# Mutating a helical minibinder against a tapeworm FHA domain protein

A phenylalanine on a helix of the target sits in the middle of this binding site, with a second phenylalanine and a tyrosine on neighbouring loops. The target is an FHA domain-containing protein from the tapeworm family Hymenolepididae, and the sequence used may be just one domain of it.

Target sequence: MTVLRLHWIGNLVMDCRFPESILSKVSDIYRPKVMEFPKNQEEVKIGREDSNSVNDFNLESCIYRPLITQHHATVKRTPNGKFELHDHSLNGTFVNYTRIGESVILRNDDIVCFGCFDSFGVEPGERVSGFPWDQKYVVYFGPPEDDPFMDDADNDQ

The starting design is a 66-residue minibinder: SRAYKALLSLIEKGMEEQAAKKSPDAEHKYFVLRLLRIVLIKKHEEGKLNDEVLQRIHNVVVDVMQ

The two are predicted to dock like this:
Amino acid sequence: MTVLRLHWIGNLVMDCRFPESILSKVSDIYRPKVMEFPKNQEEVKIGREDSNSVNDFNLESCIYRPLITQHHATVKRTPNGKFELHDHSLNGTFVNYTRIGESVILRNDDIVCFGCFDSFGVEPGERVSGFPWDQKYVVYFGPPEDDPFMDDADNDQ
Amino acid sequence: SRAYKALLSLIEKGMEEQAAKKSPDAEHKYFVLRLLRIVLIKKHEEGKLNDEVLQRIHNVVVDVMQ
């Protein structure tokens, strides 16, 4: 069987508005360590939590809360068994540091980032510089037993 | 150029105000303002400042300083 997982690989220590003690205890609330696409769903919604809580995964920027849009991105299963990432955000969704347009097909080892200040004036297809990213994920697409990131990726960091 | 210099001055004044407060919240606001200053200077040097970009940076500066 094949799974789609986004594994958090961001950096929160130097750029974080949250105390390290809170992050080490409640990190999945602020940035899920793993976002796995459920096998019984056709789409997954990703964004900032509000009182309506309509997302499947909630992201909270440790840099600036509005960097993440409430309905920031959607991942959709395609009829041919692939996964399409759709951007709905104000501050961008990026694949391999390139701002995506409406959508892109996710591939194994893609780097997905959600929101950054360097996005101002950046058009789809343009690259952004390597600013520190708190909401940065690497894509695993393949058999669940072969996922190298599932080896003890807990949230005690 | 006038809008750029005014916004840069606003950010730098905000950074001074936050540096004087000596609290974790102020230290974080200082950090965010510093990032916005870097972005503003970068966009100016790249020739990518227009009214929309200036307004977006200004809105974040105002929000952070509240």

All structures and changes in binding described here are predictions, and none has been measured.

The central phenylalanine is the target's Phe117. The binder's second helix lays Val32, Leu35, Leu36 and Val39 against it, with His28 toward one end of that helix and Lys42 and Lys43 toward the other. The binder's third helix covers the target's Phe120 and Tyr64. Each trial mutates the running best, initially the starting design, and is compared with it.

## Trial 1: leucine 36 to isoleucine, arginine 56 to methionine

This double variant's predicted affinity for the target decreases. On the binder's second helix, Ile36 touches the target's Phe117 just as leucine does. On the third, Arg56 lies against the target's Leu90 and Phe120 and hydrogen bonds to Asn91 and the Leu90 backbone. Methionine keeps only the Phe120 contact. Losing the arginine's hydrogen bonds is a plausible cost, though the two mutations are not separated here.

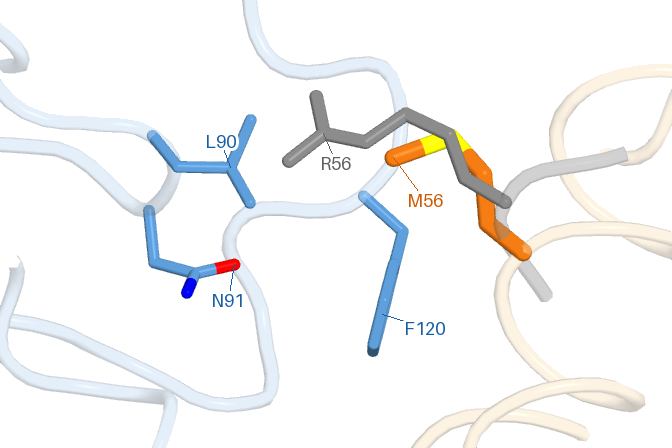
Arginine 56 to methionine beside the target's Leu90, Asn91 and Phe120, with the old side chain in gray, the new one in orange and target residues in blue. Here and below, any dashes link polar atoms that lie close in one sampled model; the discussion ignores those that don't recur across predictions.

## Trial 2: lysine 42 to asparagine

Following lysine 42 to asparagine, the modelled complex is about equally stable. The binder's Lys42 forms a salt bridge with the target's Asp118 and a hydrogen bond with Ser129, whereas the shorter, neutral asparagine holds no lasting contact. These bonds appear to be worth little on balance, perhaps because water competes well for them. The running best keeps its lysine.

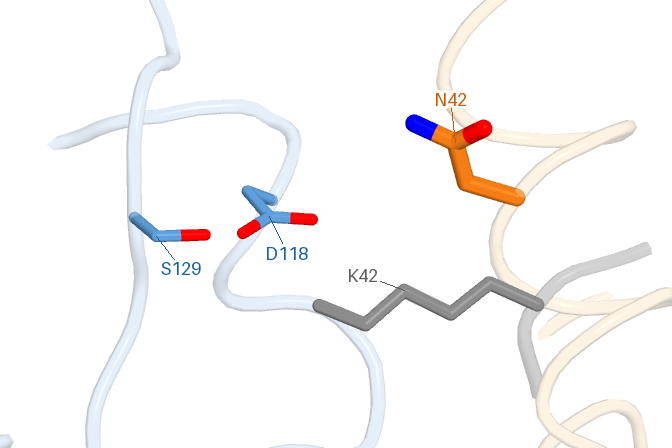
Lysine 42 to asparagine, with the target's Asp118 and Ser129.

## Trial 3: arginine 56 to valine

With arginine 56 changed to valine, predicted binding suffers. Like methionine, the binder's Val56 still meets the target's Phe120 but loses Leu90 and Asn91. This time the mutation is alone, which suggests that hydrophobic contact with Phe120 is not enough and that the arginine's reach and hydrogen-bonding tip matter.

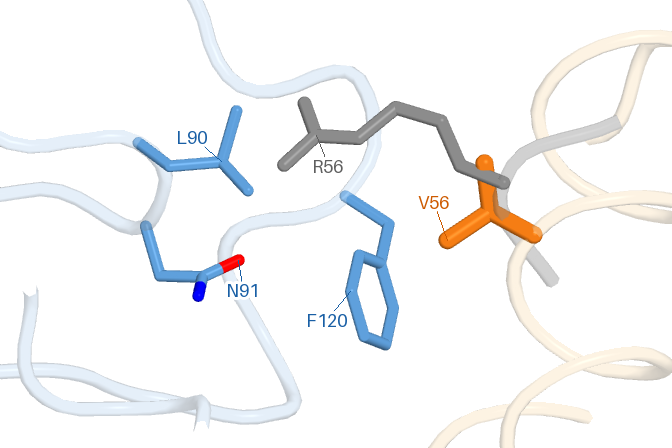
Arginine 56 to valine, with the target's Leu90, Asn91 and Phe120.

## Trial 4: histidine 28 to tryptophan, valine 64 to phenylalanine

The affinity computed for this variant falls. The binder's His28 nestles among the target's Cys16, Arg17 and Ile63 and hydrogen bonds to the Ile63 backbone. Tryptophan bonds to the backbone of both Cys62 and Ile63, but trades the histidine's close packing for a contact with Ile22. On the third helix, the binder's Phe64 meets the target's Tyr64 as valine does. The larger ring at position 28 may fit poorly, but either mutation could be responsible.

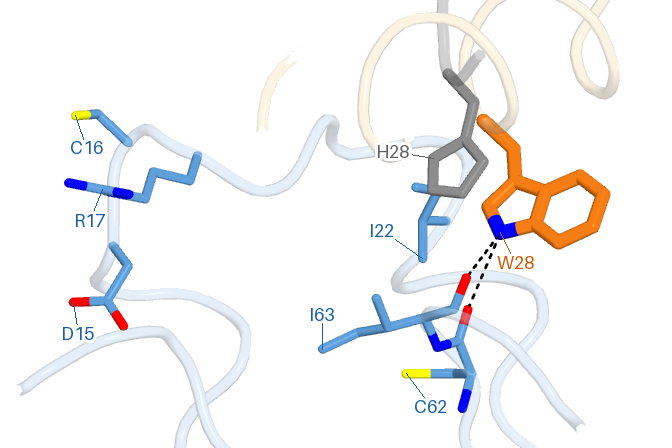
Histidine 28 to tryptophan, with the target's Asp15, Cys16, Arg17, Ile22, Cys62 and Ile63.

## Trial 5: phenylalanine 31 to serine, lysine 42 to histidine

After these two mutations, the complex is predicted to be far less stable. In the running best, the binder's Phe31 rests against the target's Asp15, and Lys42 reaches Asp118 and Ser129. The variant cannot be placed reliably on the target, so its contacts are unknown. Since position 42 tolerates asparagine, suspicion falls on losing the large ring at 31, although histidine may bring problems of its own.

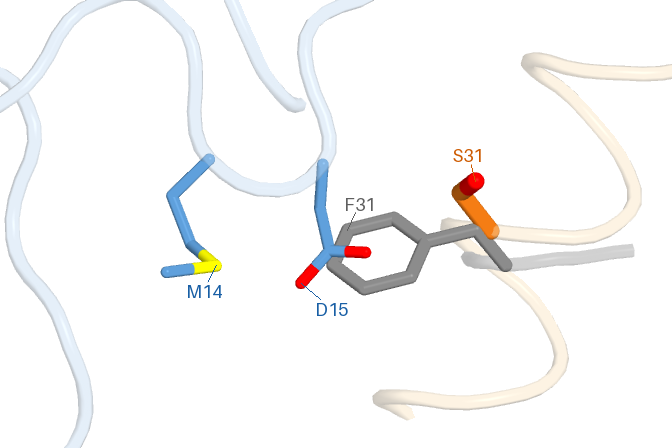
Phenylalanine 31 to serine, with the target's Met14 and Asp15.

## Trial 6: phenylalanine 31 to asparagine, valine 32 to tyrosine

For this pair, predicted binding suffers greatly, and again no dependable arrangement of the complex emerges. The binder's Phe31, next to the target's Asp15, gives way to a small polar residue, while the compact Val32, against the target's Phe117, becomes a long aromatic one. Lost packing at the first position and crowding at the second are both reasonable explanations.

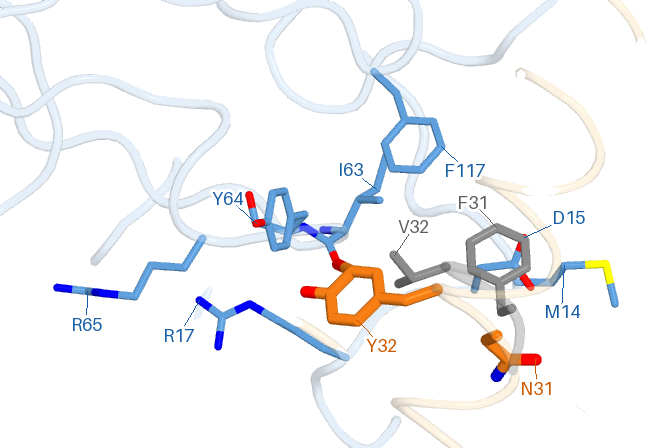
Phenylalanine 31 to asparagine and valine 32 to tyrosine, with target residues including Met14, Asp15, Ile63, Tyr64 and Phe117.

## Trial 7: valine 60 to phenylalanine

The valine 60 to phenylalanine variant's predicted affinity drops sharply. The binder's Val60 sits on the third helix, where the target's Tyr64, Phe117 and Phe120 converge. With phenylalanine there, the binding mode becomes uncertain. The likely reason is size: a valine suits the space among these rings, and a further ring would push the partners apart.

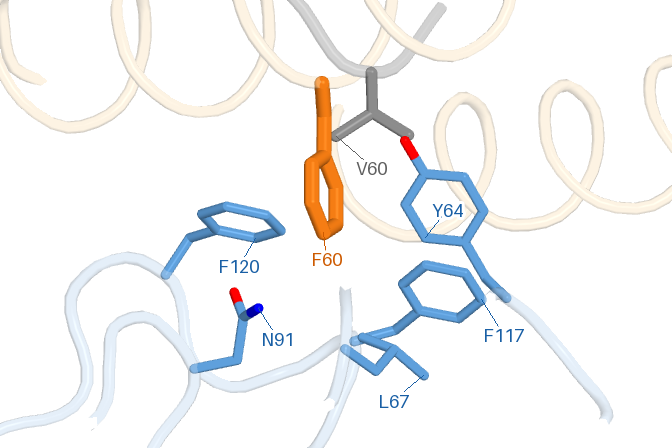
Valine 60 to phenylalanine, with the target's Tyr64, Leu67, Asn91, Phe117 and Phe120.

## Trial 8: isoleucine 38 to threonine, histidine 58 to phenylalanine

Following these mutations, the modelled complex is more stable. The binder's Ile38 touches the target's Phe131, while the smaller, more polar threonine has no persistent contact in this model. Position 58, on the third helix, does not engage the target with either side chain. The contacts do not explain the gain, and neither mutation can be credited alone. Both enter the running best.

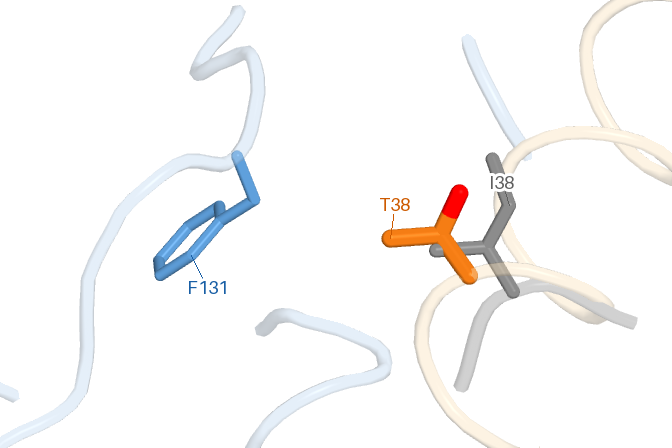
Isoleucine 38 to threonine, with the target's Phe131.

## Trial 9: leucine 35 to isoleucine, valine 53 to leucine

With these two substitutions, computed binding is much weaker. The binder's Leu35 spans the target's Phe117 and Pro132, but isoleucine keeps only Phe117. The binder's Leu53 still meets the target's Phe120, as valine does. The whole binder shifts, so that its Lys43 loses its bonds to the target's Asp118 and its His28 leaves Arg17 for Ile22. Both mutations are chemically mild, which suggests that exact shape matters in at least one of these positions.

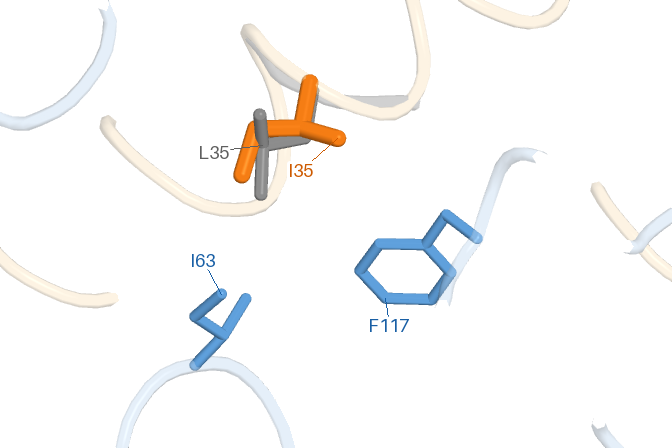
Leucine 35 to isoleucine, with the target's Ile63 and Phe117 and the old binder laid onto the new pose.

## Trial 10: arginine 37 to lysine, histidine 44 to tyrosine

This variant's predicted affinity for the target increases. Both positions lie on the binder's second helix, and neither holds a contact with the target before or after. The only contact gained is a hydrogen bond from the binder's Lys42 to the backbone of the target's Ser129. An indirect effect on the helix is possible, but the contacts give no clear cause. Both mutations are carried forward.

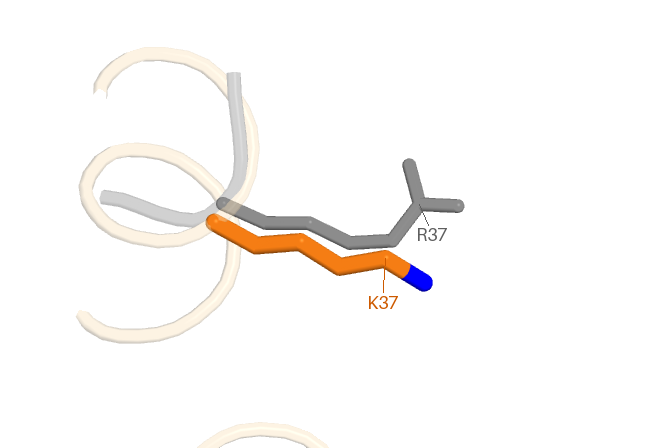
Arginine 37 to lysine, with no target residue near enough to be drawn.

## Trial 11: valine 39 to tyrosine, aspartate 63 to leucine

Once these mutations are made, the complex is expected to be far less stable. The binder's Val39 lies against the target's Phe117, and its Asp63 touches and hydrogen bonds to the target's Tyr64. The variant yields no trustworthy docked structure. Tyrosine may be too bulky for position 39, and a leucine side chain cannot make the aspartate's hydrogen bond, so either could contribute.

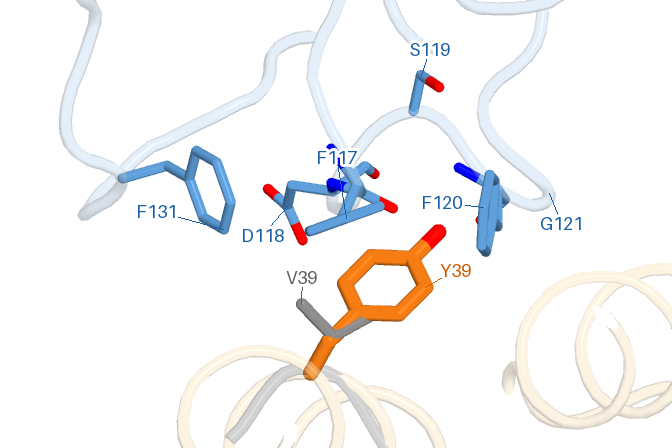
Valine 39 to tyrosine, laid onto the earlier design's pose, with target residues including Phe117, Asp118, Phe120 and Phe131.

## Trial 12: lysine 43 to arginine

When lysine 43 becomes arginine, predicted binding improves. The binder's Lys43, late in the second helix, makes a salt bridge with the target's Asp118 and hydrogen bonds to the backbone of Asp118 and Phe120. Arginine preserves these bonds and extends to Gly121. Elsewhere, the binder's Lys48 gains a salt bridge with the target's Glu126, and its Val39 loses touch with Phe117. Arginine's broad guanidinium group probably serves the carboxylate and backbone oxygens together better than lysine's single amine. Arg43 joins the running best.

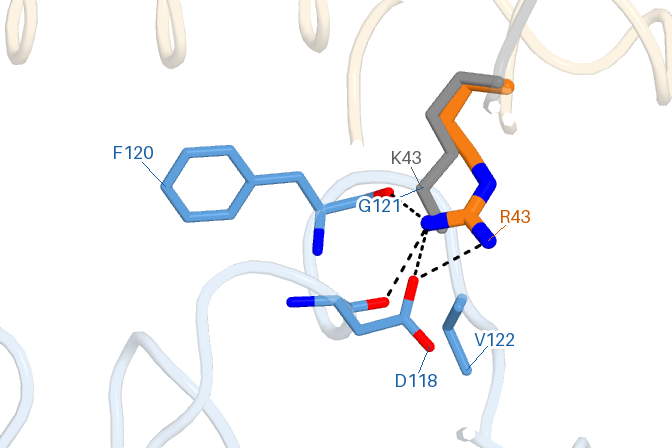
Lysine 43 to arginine, with the target's Asp118, Phe120, Gly121 and Val122.

## Trial 13: aspartate 63 to tryptophan

The aspartate 63 to tryptophan variant's modelled affinity decreases steeply. The binder's Trp63 still touches the target's Tyr64, but the hydrogen bond is gone, and the binder's neighbouring Val64 loses its own contact with that tyrosine. This single mutation suggests that a small hydrogen-bond acceptor suits the spot much better than a large ring.

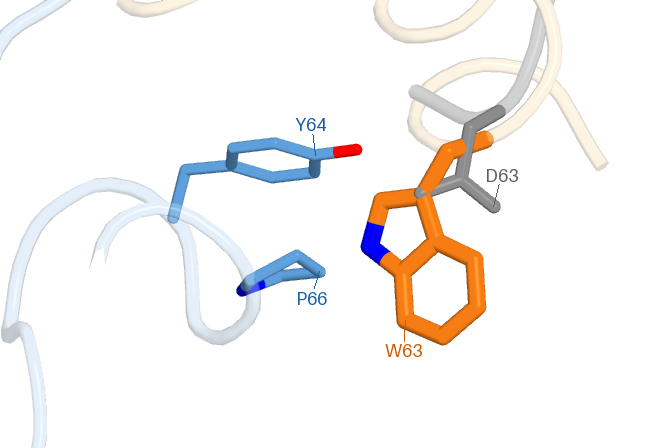
Aspartate 63 to tryptophan, with the target's Tyr64 and Pro66.

## Trial 14: histidine 28 to isoleucine, phenylalanine 31 to tryptophan

Following this pair of mutations, the predicted complex is less stable. In the current running best, the binder's His28 hydrogen bonds to the target backbone at Met14, Cys16, Cys62 and Ile63. Isoleucine has no polar group to do so, and only touches the target's Lys25 and Ile63. At binder position 31, tryptophan exchanges the phenylalanine's partners, Met14 and Ile63, for the target's Phe18, Pro19 and Ile22. The new hydrophobic contacts seem not to compensate for those lost.

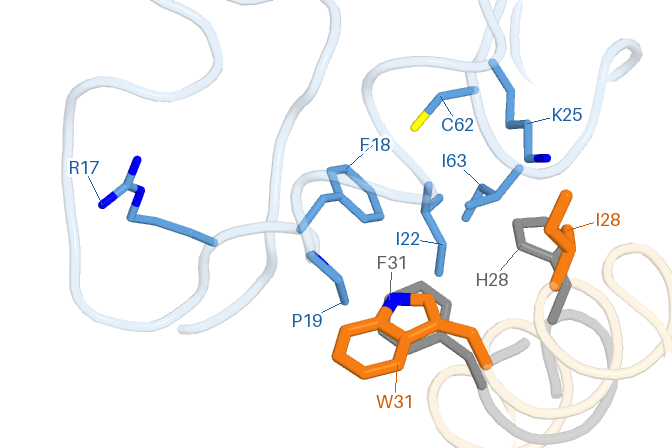
Histidine 28 to isoleucine and phenylalanine 31 to tryptophan, with the target's Arg17, Phe18, Pro19, Ile22, Lys25, Cys62 and Ile63.

## Trial 15: valine 39 to proline, aspartate 63 to asparagine

With these changes, computed binding weakens. The binder's Asn63 preserves the hydrogen bond and contact with the target's Tyr64. The binder's Val39 now rests on the target's Phe131, whereas proline meets Phe117 and Asp118. Farther along the helix, the binder's His28 loses its packing against the target's Cys16, Arg17 and Ile63. Proline tends to bend helices and is the likelier cause, though the loss of charge at 63 is not ruled out.

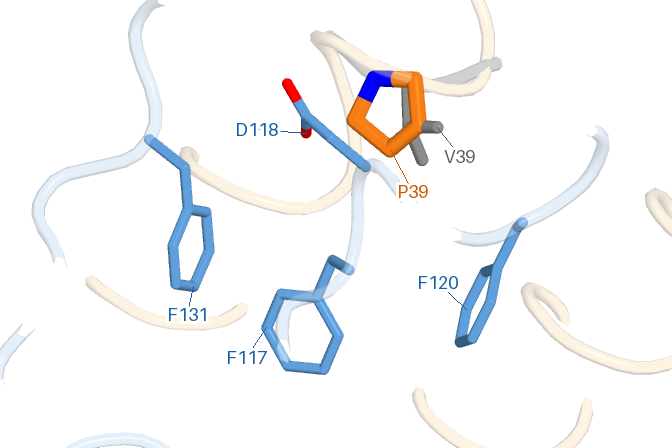
Valine 39 to proline, with the target's Phe117, Asp118, Phe120 and Phe131.

## Trial 16: lysine 42 to glutamate

The lysine 42 to glutamate variant's expected affinity declines. The binder loses its salt bridge to the target's Asp118 and its hydrogen bonds to Ser129, and a negative charge now sits close to Asp118. Asparagine also gives up the lysine's bonds in trial 2, on an earlier design, with little predicted effect. Repulsion is therefore a better explanation than the missing salt bridge.

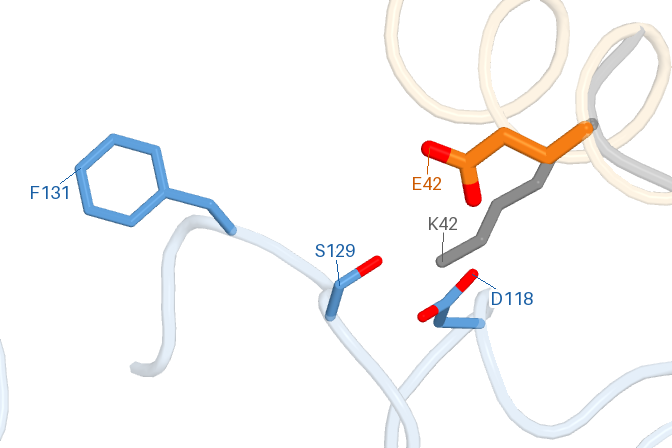
Lysine 42 to glutamate, with the target's Asp118, Ser129 and Phe131.

## Trial 17: glutamate 27 to phenylalanine, valine 32 to leucine

After these substitutions, the modelled complex is less stable. The binder's Glu27 touches the target's Cys16, while phenylalanine finds no regular partner. The binder's Leu32 keeps the valine's contact with the target's Phe117 and adds Ile63 and Tyr64, but the binder's Val64 loses that tyrosine. The longer leucine may be displacing an existing contact, although position 27 could also account for the decline.

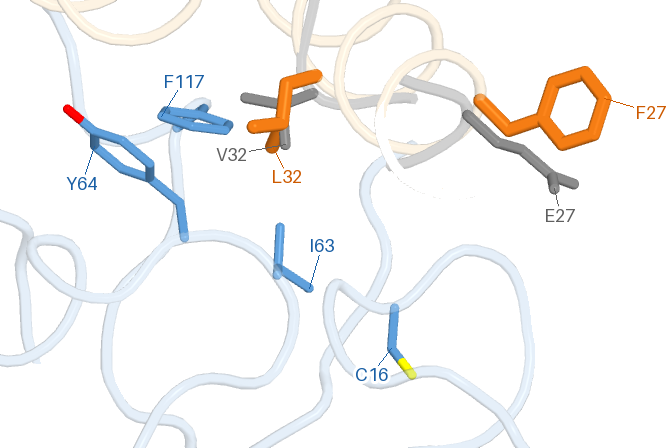
Valine 32 to leucine and glutamate 27 to phenylalanine, with the target's Cys16, Ile63, Tyr64 and Phe117.

## Trial 18: aspartate 25 to tyrosine, valine 60 to tryptophan

For this combination, predicted binding suffers heavily. The binder's Asp25 only grazes the target's Arg17, and tyrosine makes no stable contact. The binder's Trp60 keeps the target's Tyr64, Phe117 and Phe120 and also reaches Pro66, Leu67 and Asn91. Meanwhile, the binder's Asp63 no longer lies against Tyr64, and its His28 loses its packing with Cys16 and Arg17. Given the result for phenylalanine at 60, the probable cause is a large ring that touches more of the target while disturbing the wider fit.

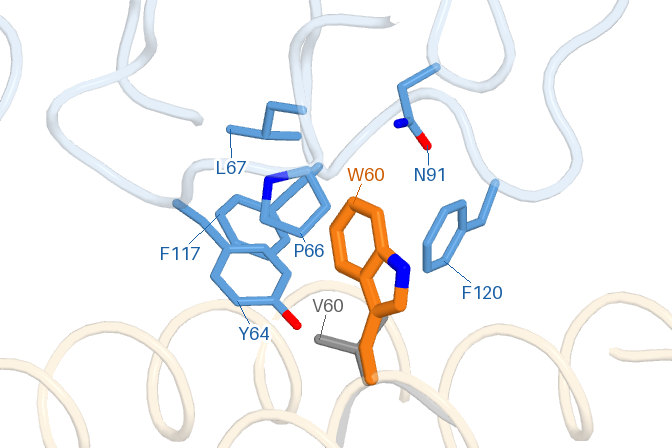
Valine 60 to tryptophan, with the target's Tyr64, Pro66, Leu67, Asn91, Phe117 and Phe120.

## The final design

The overall best is the design from trial 12: SRAYKALLSLIEKGMEEQAAKKSPDAEHKYFVLRLLKTVLIKRYEEGKLNDEVLQRIFNVVVDVMQ

It carries arginine 37 to lysine, isoleucine 38 to threonine, lysine 43 to arginine, histidine 44 to tyrosine and histidine 58 to phenylalanine. Its predicted binding is far better than that of the starting design, and its interface is modelled with confidence. In this model the binder's Thr38 does touch the target's Phe131.

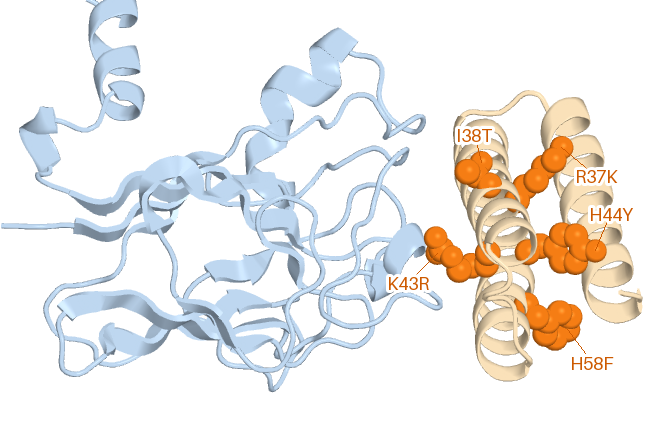
The whole final complex, with the target in pale blue, the binder in pale orange and the side chains that differ from the start as orange spheres.

## What this target wants from a binder

The predictions favor modestly sized aliphatic side chains over the target's aromatic patch. The binder's Val32, Leu35 and Leu36 cover Phe117, its Val39 meets Phe131, and its Val53 and Ile57 cover Phe120. The binder's Val60, among the target's Tyr64, Phe117 and Phe120, gives the clearest case for staying small.

Around this core, the predictions favor particular polar partners. Arginine at binder position 43 serves the target's Asp118 and nearby backbone, arginine at 56 reaches Leu90 and Asn91, and a small acceptor such as aspartate at 63 pairs with Tyr64. The binder's His28, which bonds to the target backbone, and the adjacent Phe31 also look worth keeping, though they are only ever mutated alongside other positions. Position 42 can be lysine or neutral asparagine.

The predictions argue against large rings at binder positions 60 and 63, a negative charge near the target's Asp118 and, less certainly, extra bulk at 32 or 39 or a proline within the second helix. Extra contacts from a bigger side chain are no guarantee of better predicted binding, and mutations away from the interface deserve a trial even when the contacts offer no reason for one.